A tyrosine on a helix of the bacterial flagellar secretion chaperone FliS marks the target site, between a strip of leucines and a cluster of charged side chains. Its partner here is an 86-residue minibinder. None of these binders has been made or assayed, so all structures and outcomes are computed.

Target sequence: MEHTMTNTTYEKNTCVHAMVNISTIPLDLILLLYDGAIDYLRKTSLSMSQGNVSQKSHYIARGIAVIEELLASLDLDAGGDSVVHLQEIYLYMLRELTIANAEDDALRVHNVESLLRKLKSAWRQIG

Starting binder: MSKKKLSKEEEKKNLVLILELIGIFFRLKDFGEDMAKINEKVLKYLDEALEKSSPEMREFVEEYLETGEFTKEVVIKFKRKLRKKN

The predicted pose of the binder on its target:
Amino acid sequence: MEHTMTNTTYEKNTCVHAMVNISTIPLDLILLLYDGAIDYLRKTSLSMSQGNVSQKSHYIARGIAVIEELLASLDLDAGGDSVVHLQEIYLYMLRELTIANAEDDALRVHNVESLLRKLKSAWRQIG
Amino acid sequence: MSKKKLSKEEEKKNLVLILELIGIFFRLKDFGEDMAKINEKVLKYLDEALEKSSPEMREFVEEYLETGEFTKEVVIKFKRKLRKKN
Repeated sequence: MEHTMTNTTYEKNTCVHAMVNISTIPLDLILLLYDGAIDYLRKTSLSMSQGNVSQKSHYIARGIAVIEELLASLDLDAGGDSVVHLQEIYLYMLRELTIANAEDDALRVHNVESLLRKLKSAWRQIG
Repeated sequence: MSKKKLSKEEEKKNLVLILELIGIFFRLKDFGEDMAKINEKVLKYLDEALEKSSPEMREFVEEYLETGEFTKEVVIKFKRKLRKKN
């Protein structure tokens, strides 16, 4: 988690400068996908705190699916280093959520949610 | 009246956008009310991208949306069109 925090300012600058060519889909759709993922992860954390394994598994799977669509929308041919960095961040999130699901680790879910919120803020500064 | 104002590079980008929008739609359509805003926006953007496309591409995508499946031959046709633009 510490390199997520040290990377936040760097990623803001990188995302702002390169975001014109990062994604194949429009910005407002990207922001809606971020909101969907964040909401599913909040519901995941709540379900974990309630001990509801079935509901937790349902919500985290949907959160993962939304992040996978964000990853799939990256334009790897056009974006250079910035797209590669964002790809690495999405892959990190997916690995963390896979572990969180297997271990019922709400802290990992919260940390991925926090990172999504920071990236959403960076996307908003472009539009 | 022809909508062939797009350059070859713009046509490729428009096709990629169409394919991504289709992917999002079919991945998330069964998530229900949670994704209603996303689905609505995806279909709106898909309509806009199809208006810029050749009549052949529009017919392809509209048929796929109605049947809910891409056939093997439809997918091969899309990939061939994408490769020819390279």

Every mutation is in the binder. Each mutant is compared with the parent sequence, meaning the best design so far.

What happens with p.Leu6Lys, p.Ile24Ser, p.Lys37Asp and p.Ile38Leu?

Result: This mutant is predicted to be severely damaging and has no reliable binding pose. In the parent, Ile24 on the first helix rests against target Ile25 and Glu69, while Ile38 on the second meets target Leu32 and Leu33. Serine may remove needed hydrophobic surface, but no mutation can be blamed individually.

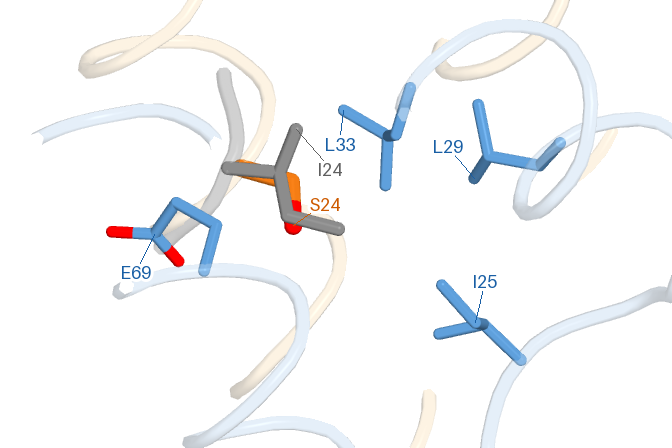
The p.Ile24Ser mutation, overlaid on the parent's pose near target Ile25 and Glu69, with the old side chain gray, the new one orange and target residues blue. Dashes in these pictures mark polar contacts in a single prediction; the text goes by what most predictions agree on, which may be fewer bonds.

How do p.Glu20Asp and p.Tyr45Trp fare?

Result: The pair is predicted to be damaging. Asp20 gains a hydrogen bond to target Thr24. On the second helix, Trp45 reaches target Leu29 but lacks the hydrogen bond that tyrosine makes to target Asp28, and binder Lys41 loses its salt bridge to that aspartate. Extra ring surface may not repay those polar losses.

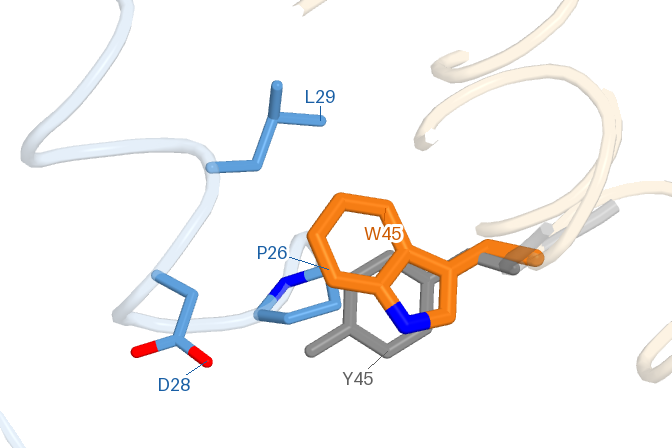
The p.Tyr45Trp mutation beside target Pro26, Asp28 and Leu29.

What follows from p.Val16Arg and p.Glu20Gln on the first helix?

Result: These mutations are predicted to be advantageous, and the mutant becomes the parent sequence. Arg16 trades valine's contact with target Thr24 for salt bridges to target Asp75 and Asp77. Gln20 settles against target Ile25, Ala72 and Ser73, which glutamate only grazes. Adding a positive charge and removing a negative one plausibly both suit this acidic region.

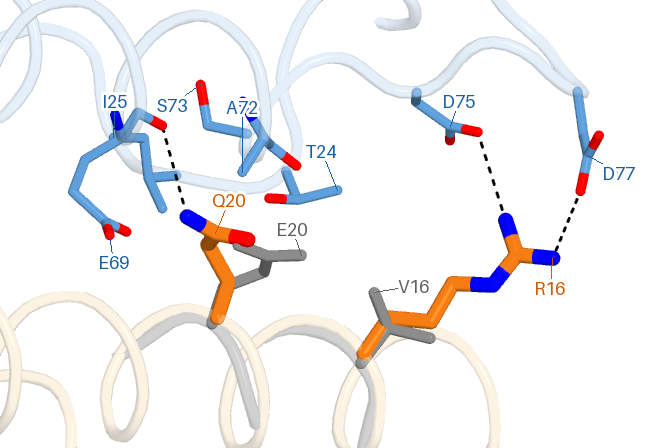
The p.Val16Arg and p.Glu20Gln mutations near target Ile25, Ala72, Ser73, Asp75 and Asp77.

What do p.Arg16Lys and p.Phe31Asp do?

Result: The prediction is strongly damaging. Lys16 keeps the salt bridges. In the binder's loop, Phe31 lies against target Tyr40, Arg62 and Ala65; Asp31 gives up Ala65 and bonds to Tyr40 and Arg62, while binder Asp34 loses its bonds to both. The new aspartate may simply take over its neighbor's role at the cost of an aromatic ring.

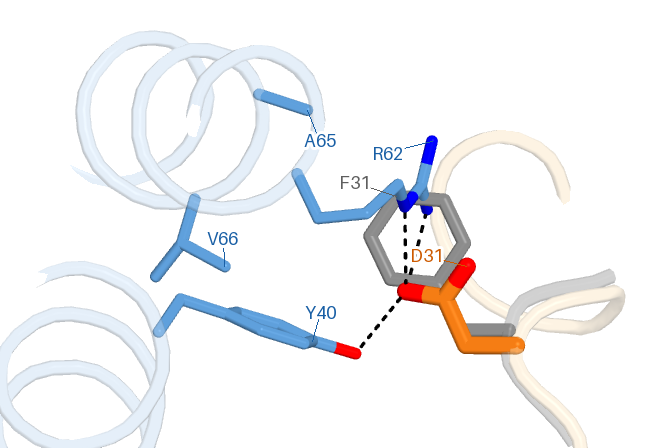
The p.Phe31Asp mutation among target Tyr40, Arg62 and Ala65.

What is the effect of p.Gly23Ala with p.Arg27Ile?

Result: Together they are predicted to be severely damaging. Position 23 only brushes target Glu69 either way. Arg27, on the first helix, lies along target Ala65 and forms salt bridges with target Glu68 and Glu69, whereas isoleucine keeps only nonpolar contact with Glu69. Losing that charge pairing is the likeliest cause.

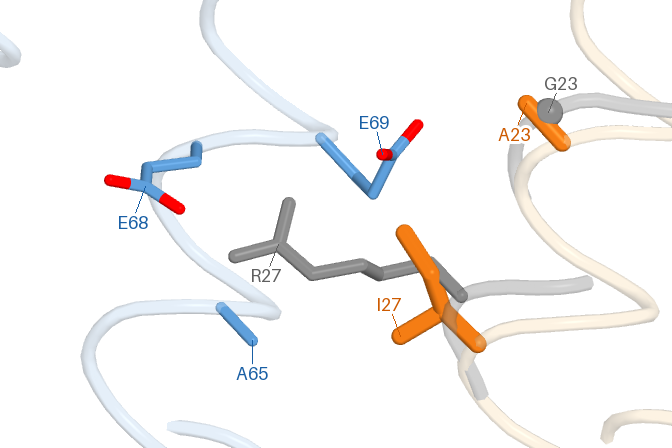
The p.Arg27Ile and p.Gly23Ala mutations opposite target Ala65, Glu68 and Glu69.

How does the binder respond to p.Leu21Ile and p.Asp34Leu?

Result: A heavily damaging effect is predicted. Ile21 loses a faint contact with target Leu29. In the loop, Leu34 touches target Gly36 and Tyr40 but cannot reproduce aspartate's hydrogen bond to Tyr40 or salt bridge to target Arg62. Binder Arg27 also parts from target Glu68. New hydrophobic contacts appear insufficient to replace these polar links.

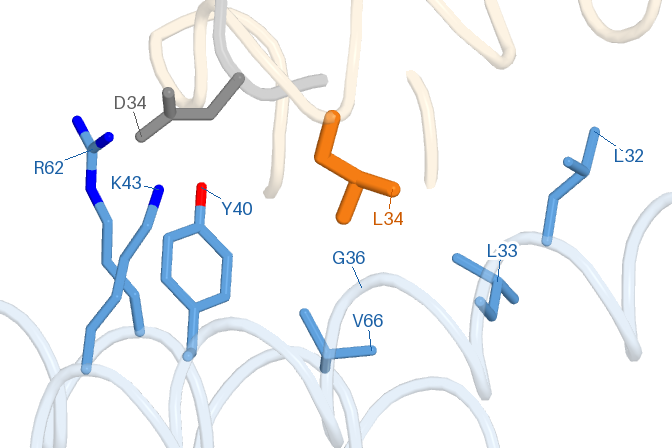
The p.Asp34Leu mutation near target Gly36, Tyr40 and Arg62.

What about p.Leu21Ile, p.Arg27Trp, p.Phe31Trp and p.Tyr45Ile?

Result: This set is predicted to be severely damaging, with no dependable pose. It removes the charge facing target Glu68 and Glu69 and the hydroxyl facing target Asp28, and enlarges the ring beside target Tyr40. Any of these could contribute.

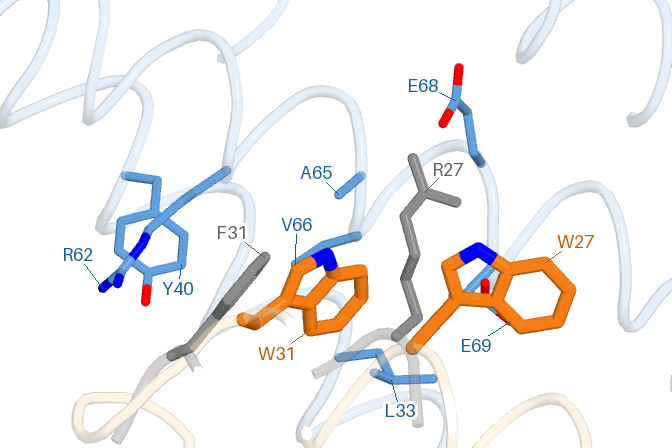
The p.Arg27Trp and p.Phe31Trp mutations, overlaid on the parent's pose near target Tyr40, Arg62, Glu68 and Glu69.

Where do p.Gly23Asn and p.Tyr45Arg lead?

Result: They are predicted to be highly damaging. Asn23 remains at the fringe of target Glu69. Arg45 still touches target Pro26 and forms a salt bridge with target Asp28, but no longer lies against that aspartate as tyrosine does. Binder Gln20 slips off target Ala72. The flat ring may fit better, though these modest shifts hardly explain so large an effect.

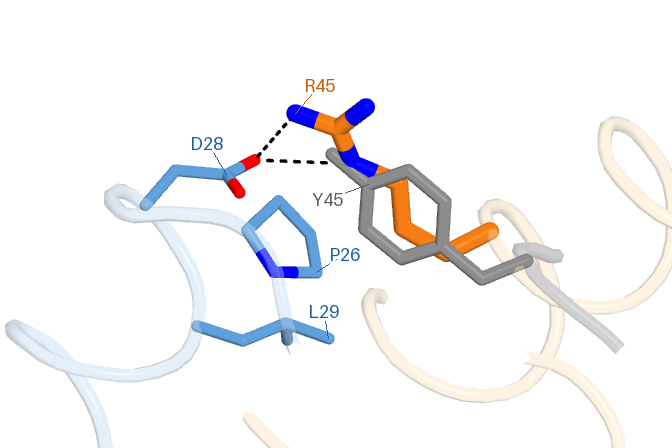
The p.Tyr45Arg mutation beside target Pro26 and Asp28.

What comes of p.Arg16Val, p.Gln20Arg, p.Leu28Phe and p.Tyr45Lys?

Result: The combination is predicted to be damaging. Arg20 pairs with target Glu69, and Phe28 on the first helix reaches target Ala65, Val66 and Glu69. However, Val16 forfeits the salt bridges to target Asp75 and Asp77, and Lys45 replaces the tyrosine ring with a charge pair to target Asp28. Those losses may outweigh the gains.

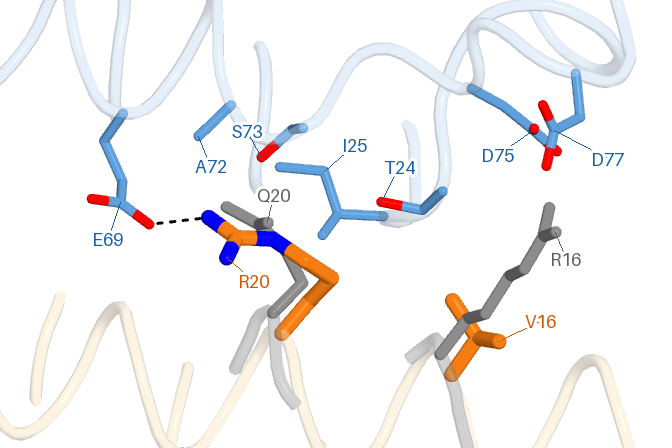
The p.Gln20Arg and p.Arg16Val mutations near target Glu69, Asp75 and Asp77.

How does p.Gln20Arg fare alongside p.Ile38Met?

Result: This mutant is predicted to be severely damaging and yields no trustworthy pose. Arg20 is compatible with a pose in the previous mutant, which casts some suspicion on Met38. Its long, flexible chain may fit target Leu32 and Leu33 less well than a compact, branched one.

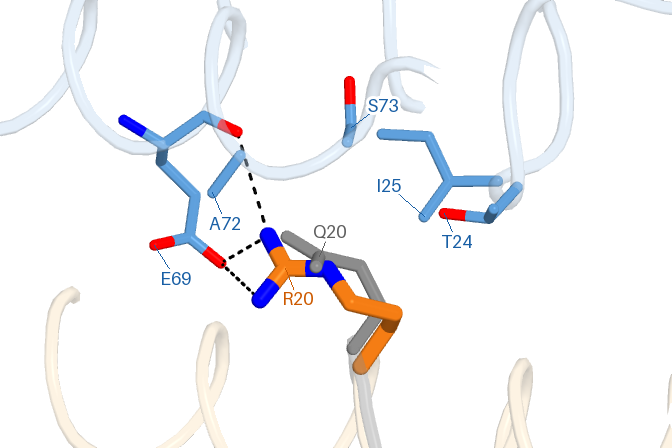
The p.Gln20Arg mutation near target Ile25, Ala72 and Ser73.

What happens with p.Arg27Gln, p.Asp30Ser, p.Asp34Ala and p.Lys41Gln?

Result: The predicted effect is strongly damaging, and the pose becomes uncertain. Neutralizing positions 27, 34 and 41 removes the charges that pair with target Glu68 and Glu69, Arg62, and Asp28, respectively. Their separate contributions cannot be untangled.

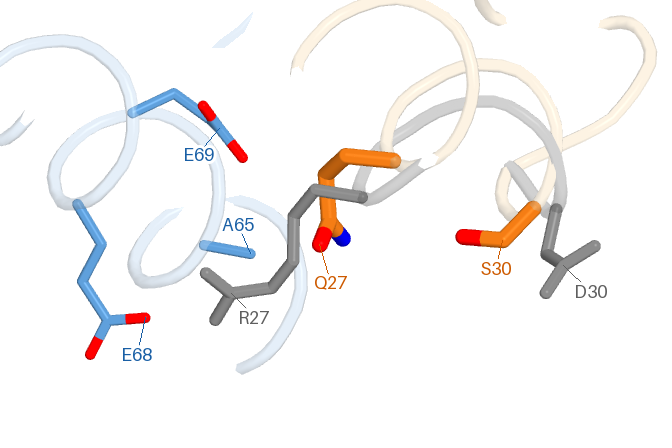
The p.Arg27Gln and p.Asp30Ser mutations, with target Ala65, Glu68 and Glu69.

What do p.Arg16Glu, p.Gln20Arg, p.Met35Lys and p.Lys37Gln do together?

Result: They are predicted to be severely damaging, leaving no reliable pose. Glu16 would face target Asp75 and Asp77 with a like charge, and Lys35 puts a charge where the loop's methionine meets target Tyr40. Both are plausible liabilities.

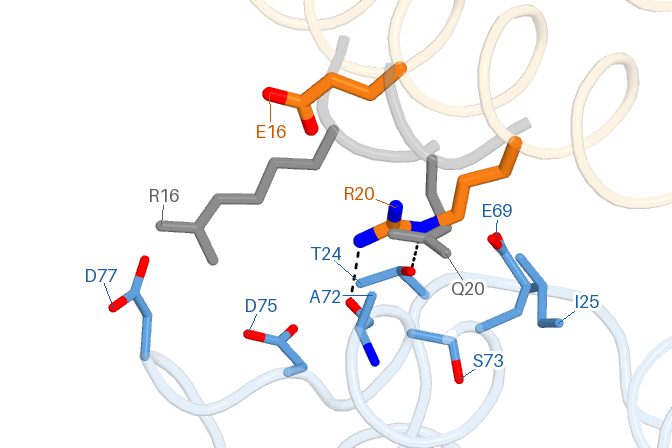
The p.Gln20Arg and p.Arg16Glu mutations near target Ile25, Asp75 and Asp77.

What follows from p.Leu28Phe, p.Ile38Val, p.Lys41Leu and p.Val42Ala?

Result: This mutant is predicted to be advantageous and becomes the parent sequence, carrying all four mutations forward. Where Leu28 only grazes the target, Phe28 nestles against target Leu33, Ala65, Val66 and Glu69. Val38 keeps contact with target Leu32 and Leu33. Leu41 gives up the salt bridge but lies against target Asp28, Leu29 and Leu32, while Ala42 recedes from Leu29. Better collective coverage of this hydrophobic strip probably explains the gain.

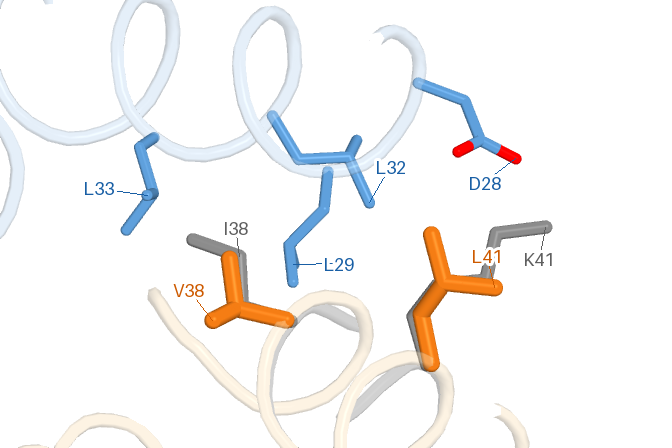
The p.Lys41Leu and p.Ile38Val mutations against target Asp28, Leu29, Leu32 and Leu33.

How do p.Ile24Tyr, p.Asp30Asn, p.Phe31Val and p.Val38Asp fare?

Result: The outcome is predicted to be severely damaging, with no credible pose. Asp38 would press a charge against target Leu32 and Leu33, Tyr24 may crowd target Ile25, and Val31 removes the ring beside target Tyr40. The cause remains unresolved.

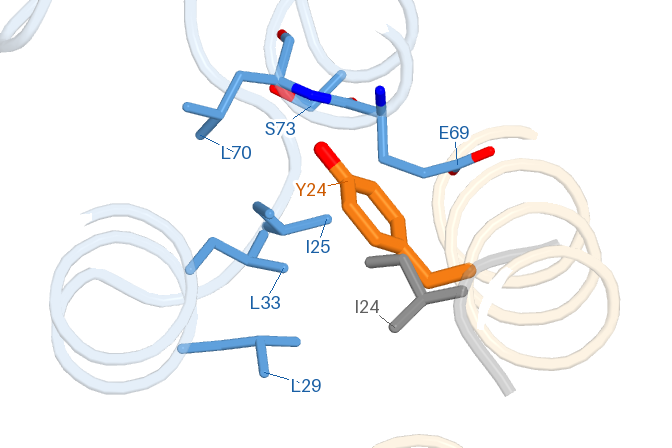
The p.Ile24Tyr mutation, overlaid on the parent's pose near target Ile25, Leu29 and Leu33.

What do p.Arg16Lys and p.Phe31Asp do in this parent sequence?

Result: Here they are predicted to be tolerated, with little change, and the parent stays. Lys16 retains its salt bridges, and Asp31 again bonds to target Tyr40 and Arg62. Binder Gln20 gains a hydrogen bond to the backbone of target Glu69. The same pair is strongly damaging in the earlier parent, so the remodelled hydrophobic contacts may make Phe31 less essential.

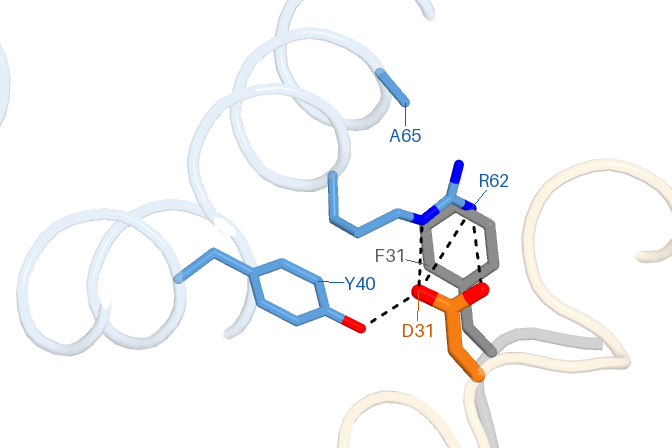
The p.Phe31Asp mutation with target Tyr40, Arg62 and Ala65.

What is the effect of p.Gly23His and p.Lys52Val?

Result: Both together are predicted to be tolerated, leaving the parent in place. His23 hydrogen-bonds to target Glu69, but binder Arg27 loses its nonpolar contact with that glutamate, perhaps offsetting the gain. Position 52, on the second helix, makes no lasting target contact.

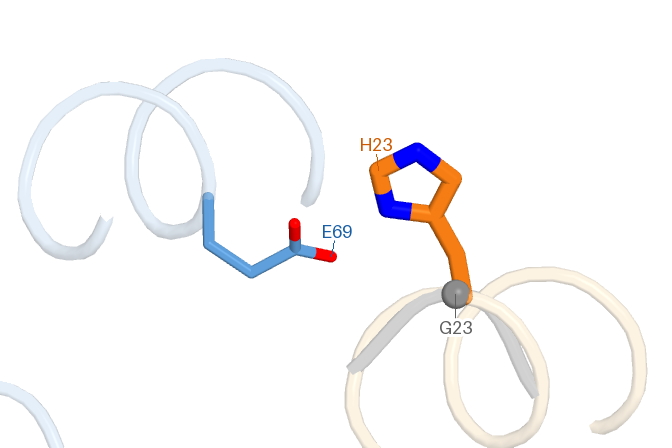
The p.Gly23His mutation beside target Glu69.

What about p.Arg16Lys with p.Phe25Tyr?

Result: The pair is predicted to be tolerated, with no clear gain, and is not kept. Lysine pairs with target Asp75 and Asp77 as arginine does, suggesting that positive charge is what matters. Neither ring at position 25 steadily touches the target.

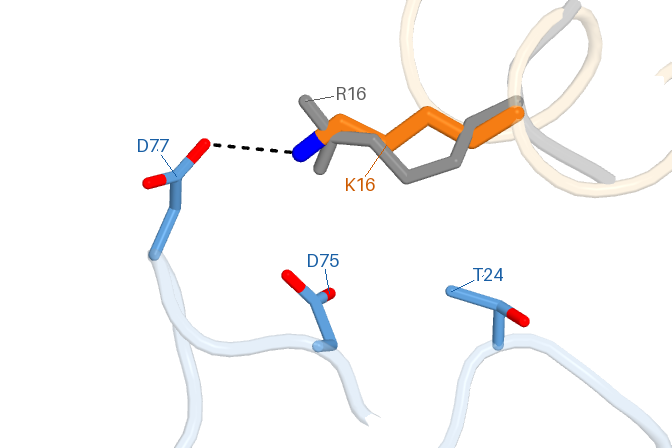
The p.Arg16Lys mutation near target Asp75 and Asp77.

The best design combines p.Val16Arg, p.Glu20Gln, p.Leu28Phe, p.Ile38Val, p.Lys41Leu and p.Val42Ala. It is predicted to be far better than the starting binder, with a confidently modelled interface.

Final binder: MSKKKLSKEEEKKNLRLILQLIGIFFRFKDFGEDMAKVNELALKYLDEALEKSSPEMREFVEEYLETGEFTKEVVIKFKRKLRKKN

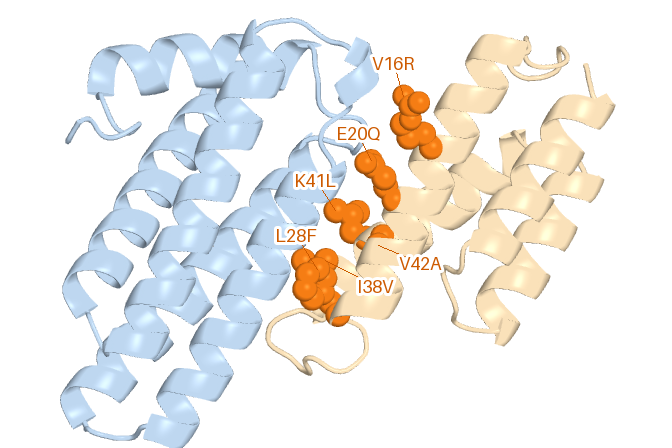
The final complex, with the target pale blue, the binder pale orange and side chains that differ from the start as orange spheres.

What does this target want from a binder?

The predictions favor a hydrophobic center with matched charges around it. Binder Phe28, Val38 and Leu41 cover target Leu29, Leu32, Leu33 and Val66, while Leu17, Ile24 and neutral Gln20 surround target Ile25. Arginine or lysine at position 16 suits target Asp75 and Asp77, and Arg27 suits target Glu68 and Glu69. In the loop, Phe31, Asp34 and Met35 gather around target Tyr40, with Asp34 pairing with target Lys43 in the final model. Tyr45 offers a ring to target Pro26 and a hydroxyl to target Asp28.

The predictions argue against an acid at position 16 or 38, removing the charge at 27 or 34, and replacing Ile24 or Tyr45, while the cost of losing Phe31 depends on the surrounding sequence. Because every mutant combines mutations, these preferences are inferences.